# Tuning a minibinder against GlcG protein

The target was GlcG protein: MRVKPLFLAMITCCVLQTAAAEDSRPVVAHKAILTLDNAQRLLRAAQQTAQAKGWPCAVAIVDDGGWPILGARMDGAPVVAGVELAQGKARTSALFKRPSGDLENAVNGGRPAALSAGLVMMKGAQPIIVDGQVIGAIGVSADTPAHDDEIALAALATLSRQATQ

The starting binder was: SNYDFNLVILLSEEEVERAVEKLRRRLPDEEVRLEREGNLASIYLNDDPEPLARMVRLDDGIIAAFFYDQDDLDGFRELVA

Modelled complex:
């Protein structure tokens, strides 16, 4: 069957125009962000856990780029540097999308060159995840690394329970 | 809001114990290690330095199990079903 040159040109033009229009449009990605409201809920949950346990602490909540959203130091937090440490742990967790303790384990397990990244590689931060994507992190500095992780995980569990209610 | 925070499963202590027991039965040639420190616990498989799951016991006795891989969460959910 012969296709007329004018008919083929019309169909090709429409298809090319449609394809060119779709090809010329920028592809815009979307991501979820950690809102201030959810960061405040997370901070309150962390502080309530810490208070109930008697582990006053510093808490930092950062976005997925490691930039601060919230930071707070409870009265009686034992480590003066705790605010800076909590922020650093949270930034590490956000940028590597893993608990900061995994990076501490890597350093202690024979990869001290990882310290050259200029990040705080200390246990006490956990990523905040929505639909499988890291949208931020929470970092905690109390008296011990185990208490830091417990506060962080308990706060995340509280936020997750609130989201399903 | 129709989204899932934190890849977390809320479990009873009995459900955790049953899931670990089922995992050991399904993987008889592998070592399933449950390591505890206070209210924290982690499940490791063999010599993997990264845990399959990290867990925290909450004040009401519910255990929150955290996963950083969706496939691990889905597999664990089947064990507790």
């Amino acid at each position: 069957m012969r296709v007329k040159p004018l008919f083929l040109a019309m169909i090709t033009c429409c298809v090319l125009q449609t394809a060119a229009a779709e090809d010329s449009r920028p592809v815009v990605a979307h991501k979820a962000i950690l809102t201030l409201d959810n960061a405040q809920r997370l901070l309150r949950a962390a502080q309530q856990t810490a208070q109930a346990k008697g582990w006053p602490c510093a808490v930092a909540i950062v976005d997925d780029g490691g930039w601060p959203i919230l930071g707070a130091r409870m009265d009686g937090a034992p480590v003066v540097a705790g605010v800076e440490l909590a922020q650093g742990k949270a930034r590490t967790s956000a940028l590597f999308k893993r608990p900061s303790g995994d990076l501490e384990n890597a350093v202690n397990g024979g990869r001290p060159a990882a310290l050259s990244a200029g990040l705080v590689m200390m246990k006490g931060a956990q990523p905040i995840i929505v639909d499988g994507q890291v949208i931020g992190a929470i970092g905690v500095s109390a008296d011990t690394p185990a208490h830091d992780d417990e506060i962080a995980l308990a706060a995340l569990a509280t936020l997750s329970r609130q989201a399903t209610q | 809001s129709n989204y899932d925070f934190n890849l977390v499963i809320l479990l009873s202590e009995e459900e955790v114990e049953r899931a670990v027991e089922k995992l050991r039965r399904r993987l008889p040639d592998e070592e399933v290690r449950l390591e505890r420190e206070g209210n924290l616990a982690s499940i490791y498989l063999n010599d993997d330095p990264e845990p399959l799951a990290r867990m925290v016991r909450l004040d009401d006795g519910i255990i929150a199990a955290f996963f950083y891989d969706q496939d691990d969460l889905d597999g664990f959910r089947e064990l507790v079903a």

All structures and binding effects here were predicted by computer, with nothing measured experimentally.

## 1. Positions 3 and 64

Following Y to V at position 3 and A to F at position 64, the target was predicted to be bound far worse than by the starting design, which remained the current lead. Binder Y3 had rested on target V130, and binder A64 had grazed target A157. The mutant could not be placed reliably, perhaps because a phenyl ring crowded the target helix.

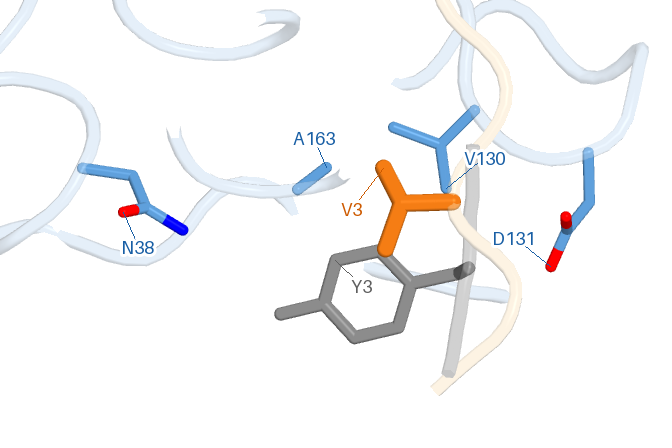
Y to V at position 3 near target V130, D131 and A163, with the old side chain gray, the new one orange and target residues blue. Only one of the repeated predictions is pictured each time, with dashes for its possible hydrogen bonds; the text counts only contacts that most of the models share.

## 2. Positions 3, 18 and 62

For the binder carrying Y to D at position 3, R to D at 18 and I to V at 62, predicted association was strongly disfavored relative to the current lead. Binder R18 had made no lasting contact, and I62 had only brushed target R161. No dependable pose emerged; placing a carboxylate against hydrophobic target V130 was one plausible cost.

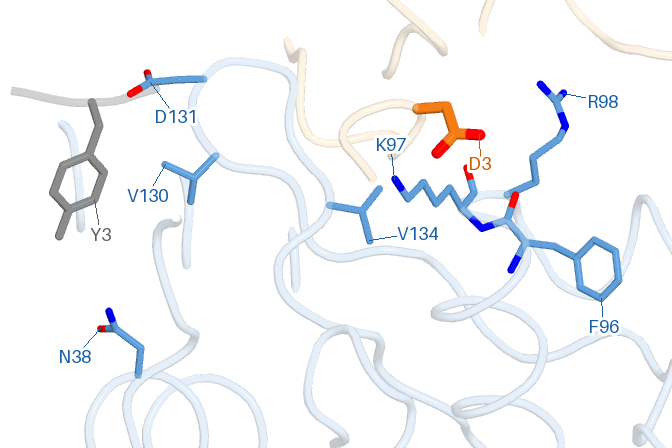
Y to D at position 3, overlaid on the earlier pose near target V130 and D131.

## 3. Positions 54, 58 and 68

With R to L at position 54, L to F at 58 and Y to F at 68, modelled affinity seemed far lower than the current lead's. The mutant, which had no convincing pose, lacked the charge that had paired with target D102 and the hydroxyl that had presumably bonded to target Q126. It also enlarged the leucine lying against target A154 and A157. Any of these could have mattered.

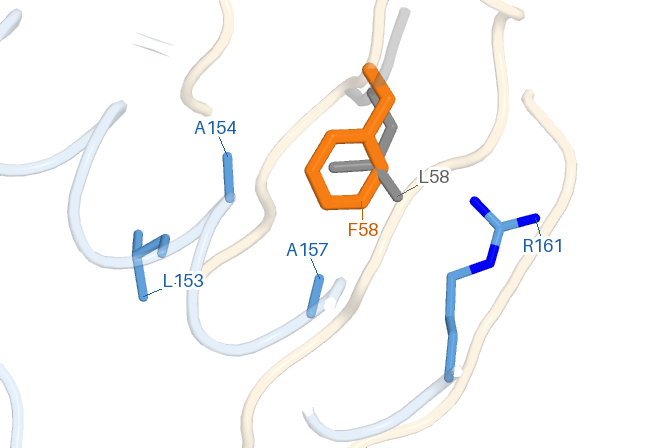
L to F at position 58, overlaid on the earlier pose near target A154 and A157.

## 4. Positions 4, 6 and 59

After D to V at position 4, N to Y at 6 and D to M at 59, computed binding was far worse than the current lead's. Binder D4 had hydrogen-bonded to target D131, N6 to target I129 and S160, and D59 had formed a salt bridge with target K53. Replacing these polar loop residues may have disrupted that attachment, but the new geometry was too uncertain to tell.

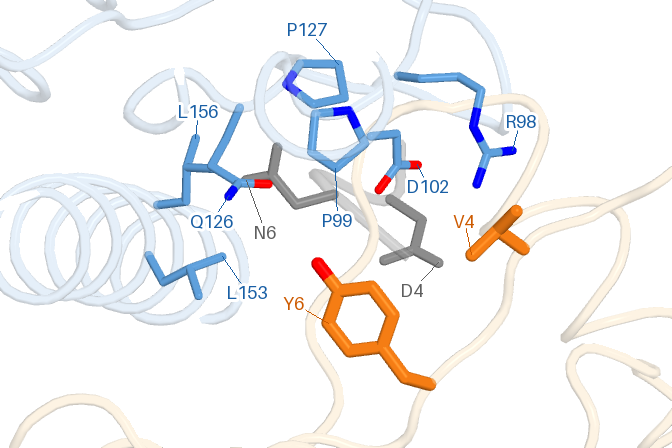
N to Y at position 6 and D to V at 4, overlaid on the earlier pose with target Q126, P127 and L156.

## 5. Positions 2 and 49

With N to S at position 2 and P to G at 49, predicted association was favored over the current lead, and both mutations were kept. Neither loop residue had held a steady contact, and afterward binder S2 merely grazed target D131. Glycine may have relaxed its loop, but the contacts did not explain the gain.

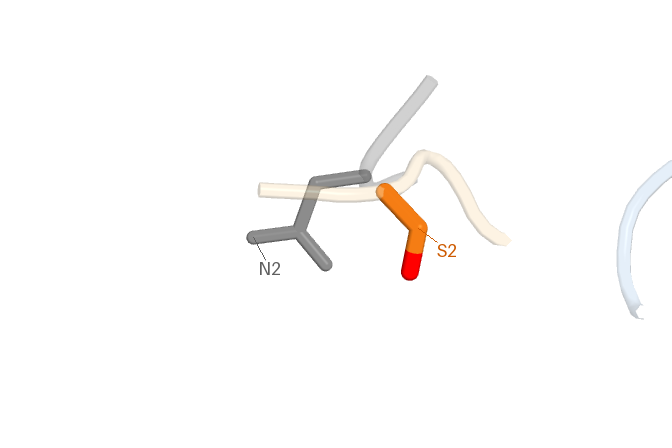
N to S at position 2, with no target residue close enough to draw.

## 6. Positions 3, 51 and 64

The mutant with Y to V at position 3, P to S at 51 and A to N at 64 showed higher predicted affinity and became the current lead. Binder V3 still met target V130, suggesting that F64 had been the first mutant's problem. Where proline had made no steady contact, binder S51 hydrogen-bonded through backbone to target R98 and D102, with a further bond to D102. Binder N64 settled against target A157 and bonded to target R161.

Elsewhere, binder Y44 gained a hydrogen bond to target N105, and R54 a salt bridge to target D149. Binder E50 no longer sat near like-charged target D102, although L10 lost its contact with target R161. The richer polar network probably helped, but no single mutation could be credited.

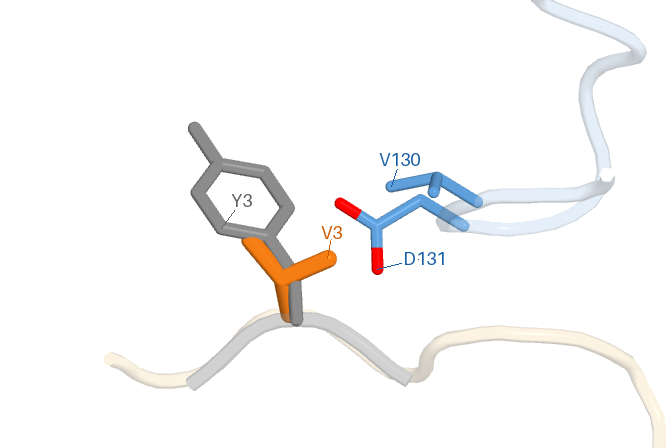
Y to V at position 3 beside target V130 and D131.

## 7. Positions 4, 50 and 51

Following D to M at position 4, E to D at 50 and S to A at 51, the target was predicted to be bound about as well as by the current lead, which stayed. Binder M4 lost the bonds to target D131, D50 lost the salt bridge to target R98 and approached like-charged D102, and R54 let go of target D149. Binder A51 retained the backbone bonds, but why the losses cost so little was unclear.

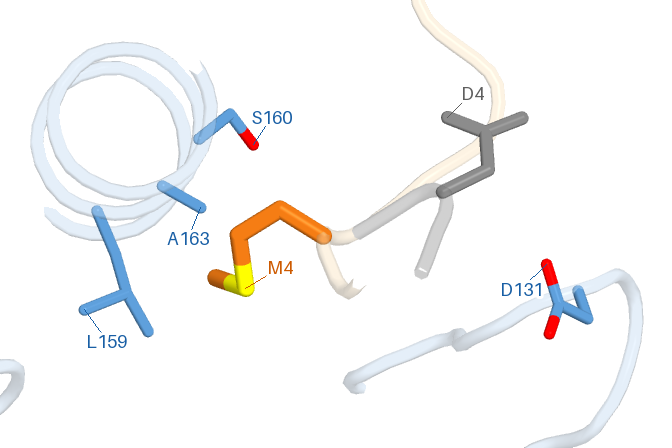
D to M at position 4 near target D131 and S160.

## 8. Positions 45 and 62

For the binder carrying L to I at position 45 and I to T at 62, computed association was on par with the current lead, so neither was kept. Position 45 had no steady contact either way, while T62 traded packing against target R161 for a hydrogen bond. Binder N6 gained a bond to the backbone of target P127, and L7 left target I129.

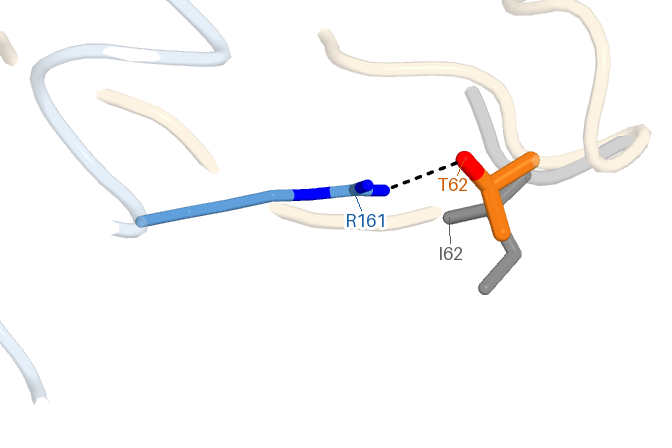
I to T at position 62 beside target R161.

## 9. Positions 1 and 53

With S to D at position 1 and A to V at 53, predicted affinity seemed about the same, and the current lead stood. Neither the binder's terminus nor this strand position engaged the target before or after.

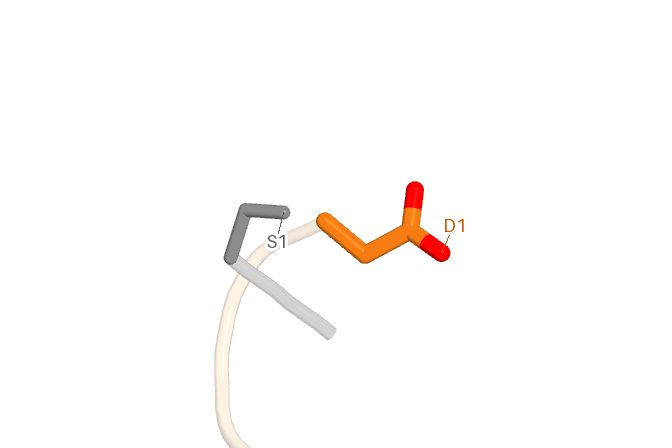
S to D at position 1, with no target residue within drawing range.

## 10. Positions 5, 52 and 55

After F to Y at position 5, L to S at 52 and M to S at 55, modelled binding was far worse than the current lead's, with no trustworthy pose. Binder F5 had nestled among target I128, V130, L159 and S160, a mostly nonpolar patch where a hydroxyl might be costly. Binder L52 and M55 had only skimmed target F7 and L153 respectively, but serines could have destabilized their strand.

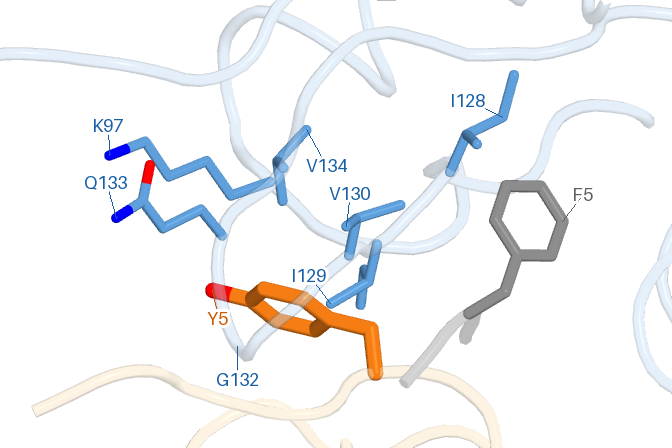
F to Y at position 5, overlaid on the earlier pose near target I128, I129 and V130.

## 11. Positions 46 and 62

With N to D at position 46 and I to T at 62, predicted association roughly matched the current lead, which was retained. Binder position 46 stayed out of contact, T62 again hydrogen-bonded to target R161, and N6 gained a bond to target S160. Arginine offers both a nonpolar stem and a polar tip, which may be why either residue served at 62.

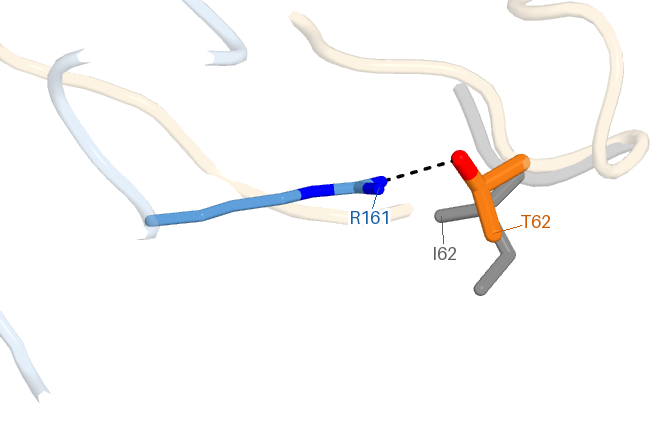
I to T at position 62 with target R161.

## 12. Positions 26, 30 and 66

The mutant with R to H at position 26, E to R at 30 and F to E at 66 had far lower computed affinity than the current lead and no reliable placement. Of these binder residues, only F66 had made steady contact, covering target L153, L156 and A157. Putting a charge on that hydrophobic helix face was the likeliest cause.

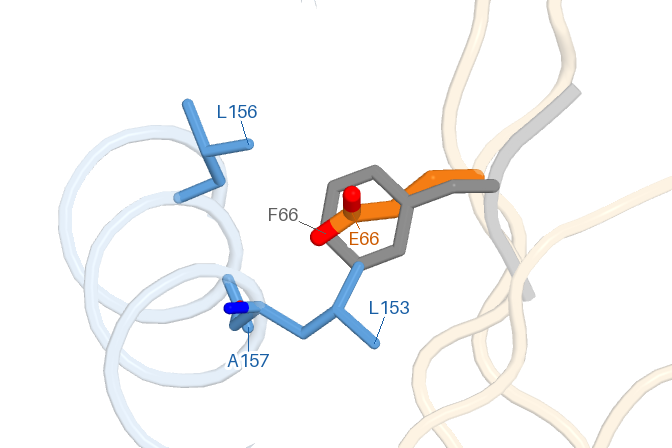
F to E at position 66, overlaid on the earlier pose near target L153, L156 and A157.

## 13. Positions 46, 49 and 51

Following N to D at position 46, G to N at 49 and S to F at 51, the target was predicted to be bound far worse than by the current lead. Binder G49 had made a backbone bond to target N105, and S51 had held target R98 and D102. The mutant's pose was uncertain, but D46 had been tolerated earlier, so added bulk at 49 or 51 probably disturbed this loop.

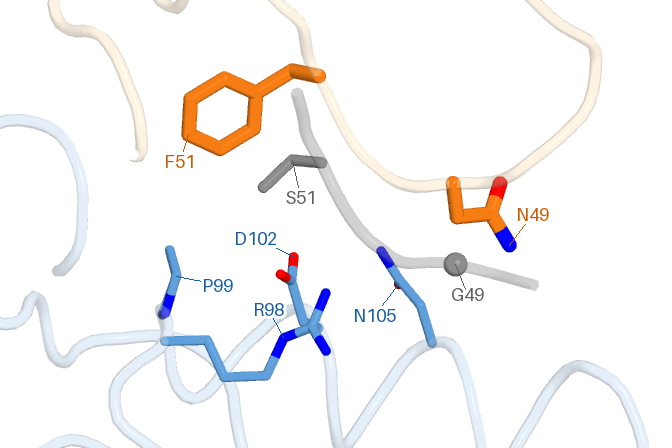
S to F at position 51 and G to N at 49 near target R98, D102 and N105.

## 14. Positions 11, 27 and 53

For the binder carrying L to E at position 11, L to F at 27 and A to V at 53, predicted association was favored, making it the current lead. Binder L27 had touched target L6, and the larger F27 also reached target F7. With E11 and V53 out of contact, this broader hydrophobic packing was the likely, though unisolated, benefit.

Meanwhile, binder N6 exchanged its backbone bond with target I129 for packing there and a bond to the backbone of target G132. Binder L7 and Y68 lost contact with target I129 and R98, respectively.

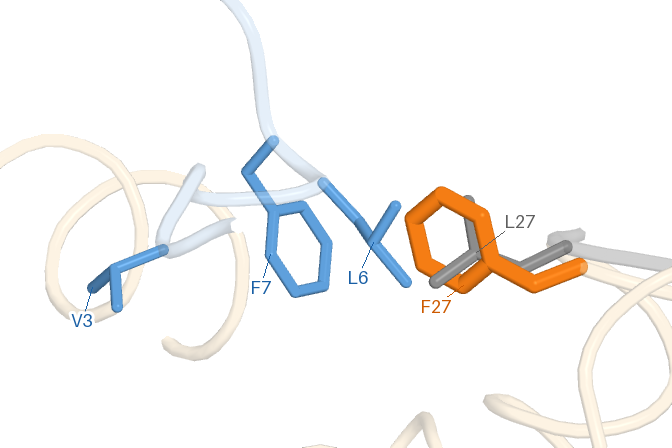
L to F at position 27 beside target L6 and F7.

## 15. Positions 44, 51 and 67

With Y to W at position 44, S to E at 51 and F to H at 67, modelled affinity seemed far lower than the current lead's, and no clear pose emerged. Binder E51 may have been repelled by target D102, while W44 lacked the hydroxyl suited to bonding with target N105. Binder F67 had scarcely reached target I129, though it might have supported the fold.

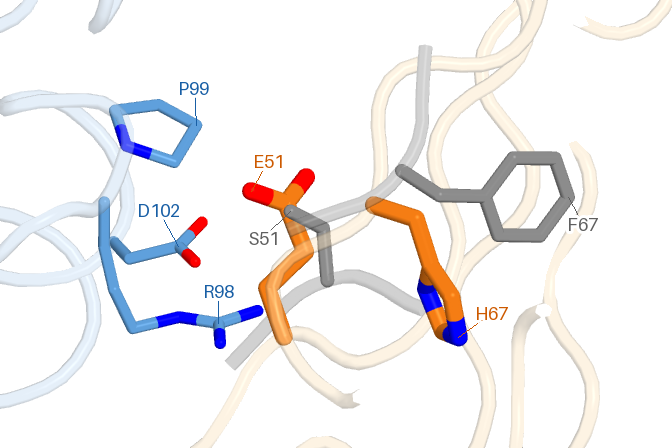
S to E at position 51 and F to H at 67, overlaid on the earlier pose with target R98, P99 and D102.

## What GlcG wanted from a binder

Mutant 14 was best overall, combining the mutations of mutants 5, 6 and 14, and was predicted to bind far better than the start: SSVDFNLVILESEEEVERAVEKLRRRFPDEEVRLEREGNLASIYLNDDGESLVRMVRLDDGIINAFFYDQDDLDGFRELVA

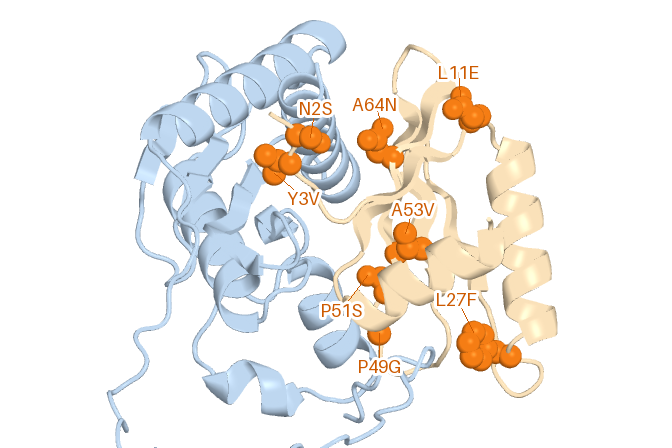
The final complex, with the target pale blue, the binder pale orange and side chains changed from the start as orange spheres.

The predictions favored hydrophobic binder residues V56, L58 and F66 against the target helix spanning L153 to A157, with V3, F5 and Y68 around the target strand from Q126 to V130. An aromatic at binder position 27 appeared to suit target L6 and F7.

Around that packing, they favored complementary charges: binder R54 opposite target D102 and D149, and binder E50, D59 and D60 opposite target R98, K53 and R161, respectively. The better designs also had small residues at 49 and 51, allowing backbone hydrogen bonds, alongside N6, Y44 and N64.

The changes to avoid, each inferred from combined mutations, were acids at binder positions 3 or 66, large side chains at 51 or 64, and removing several polar contacts while also altering the packing beside them.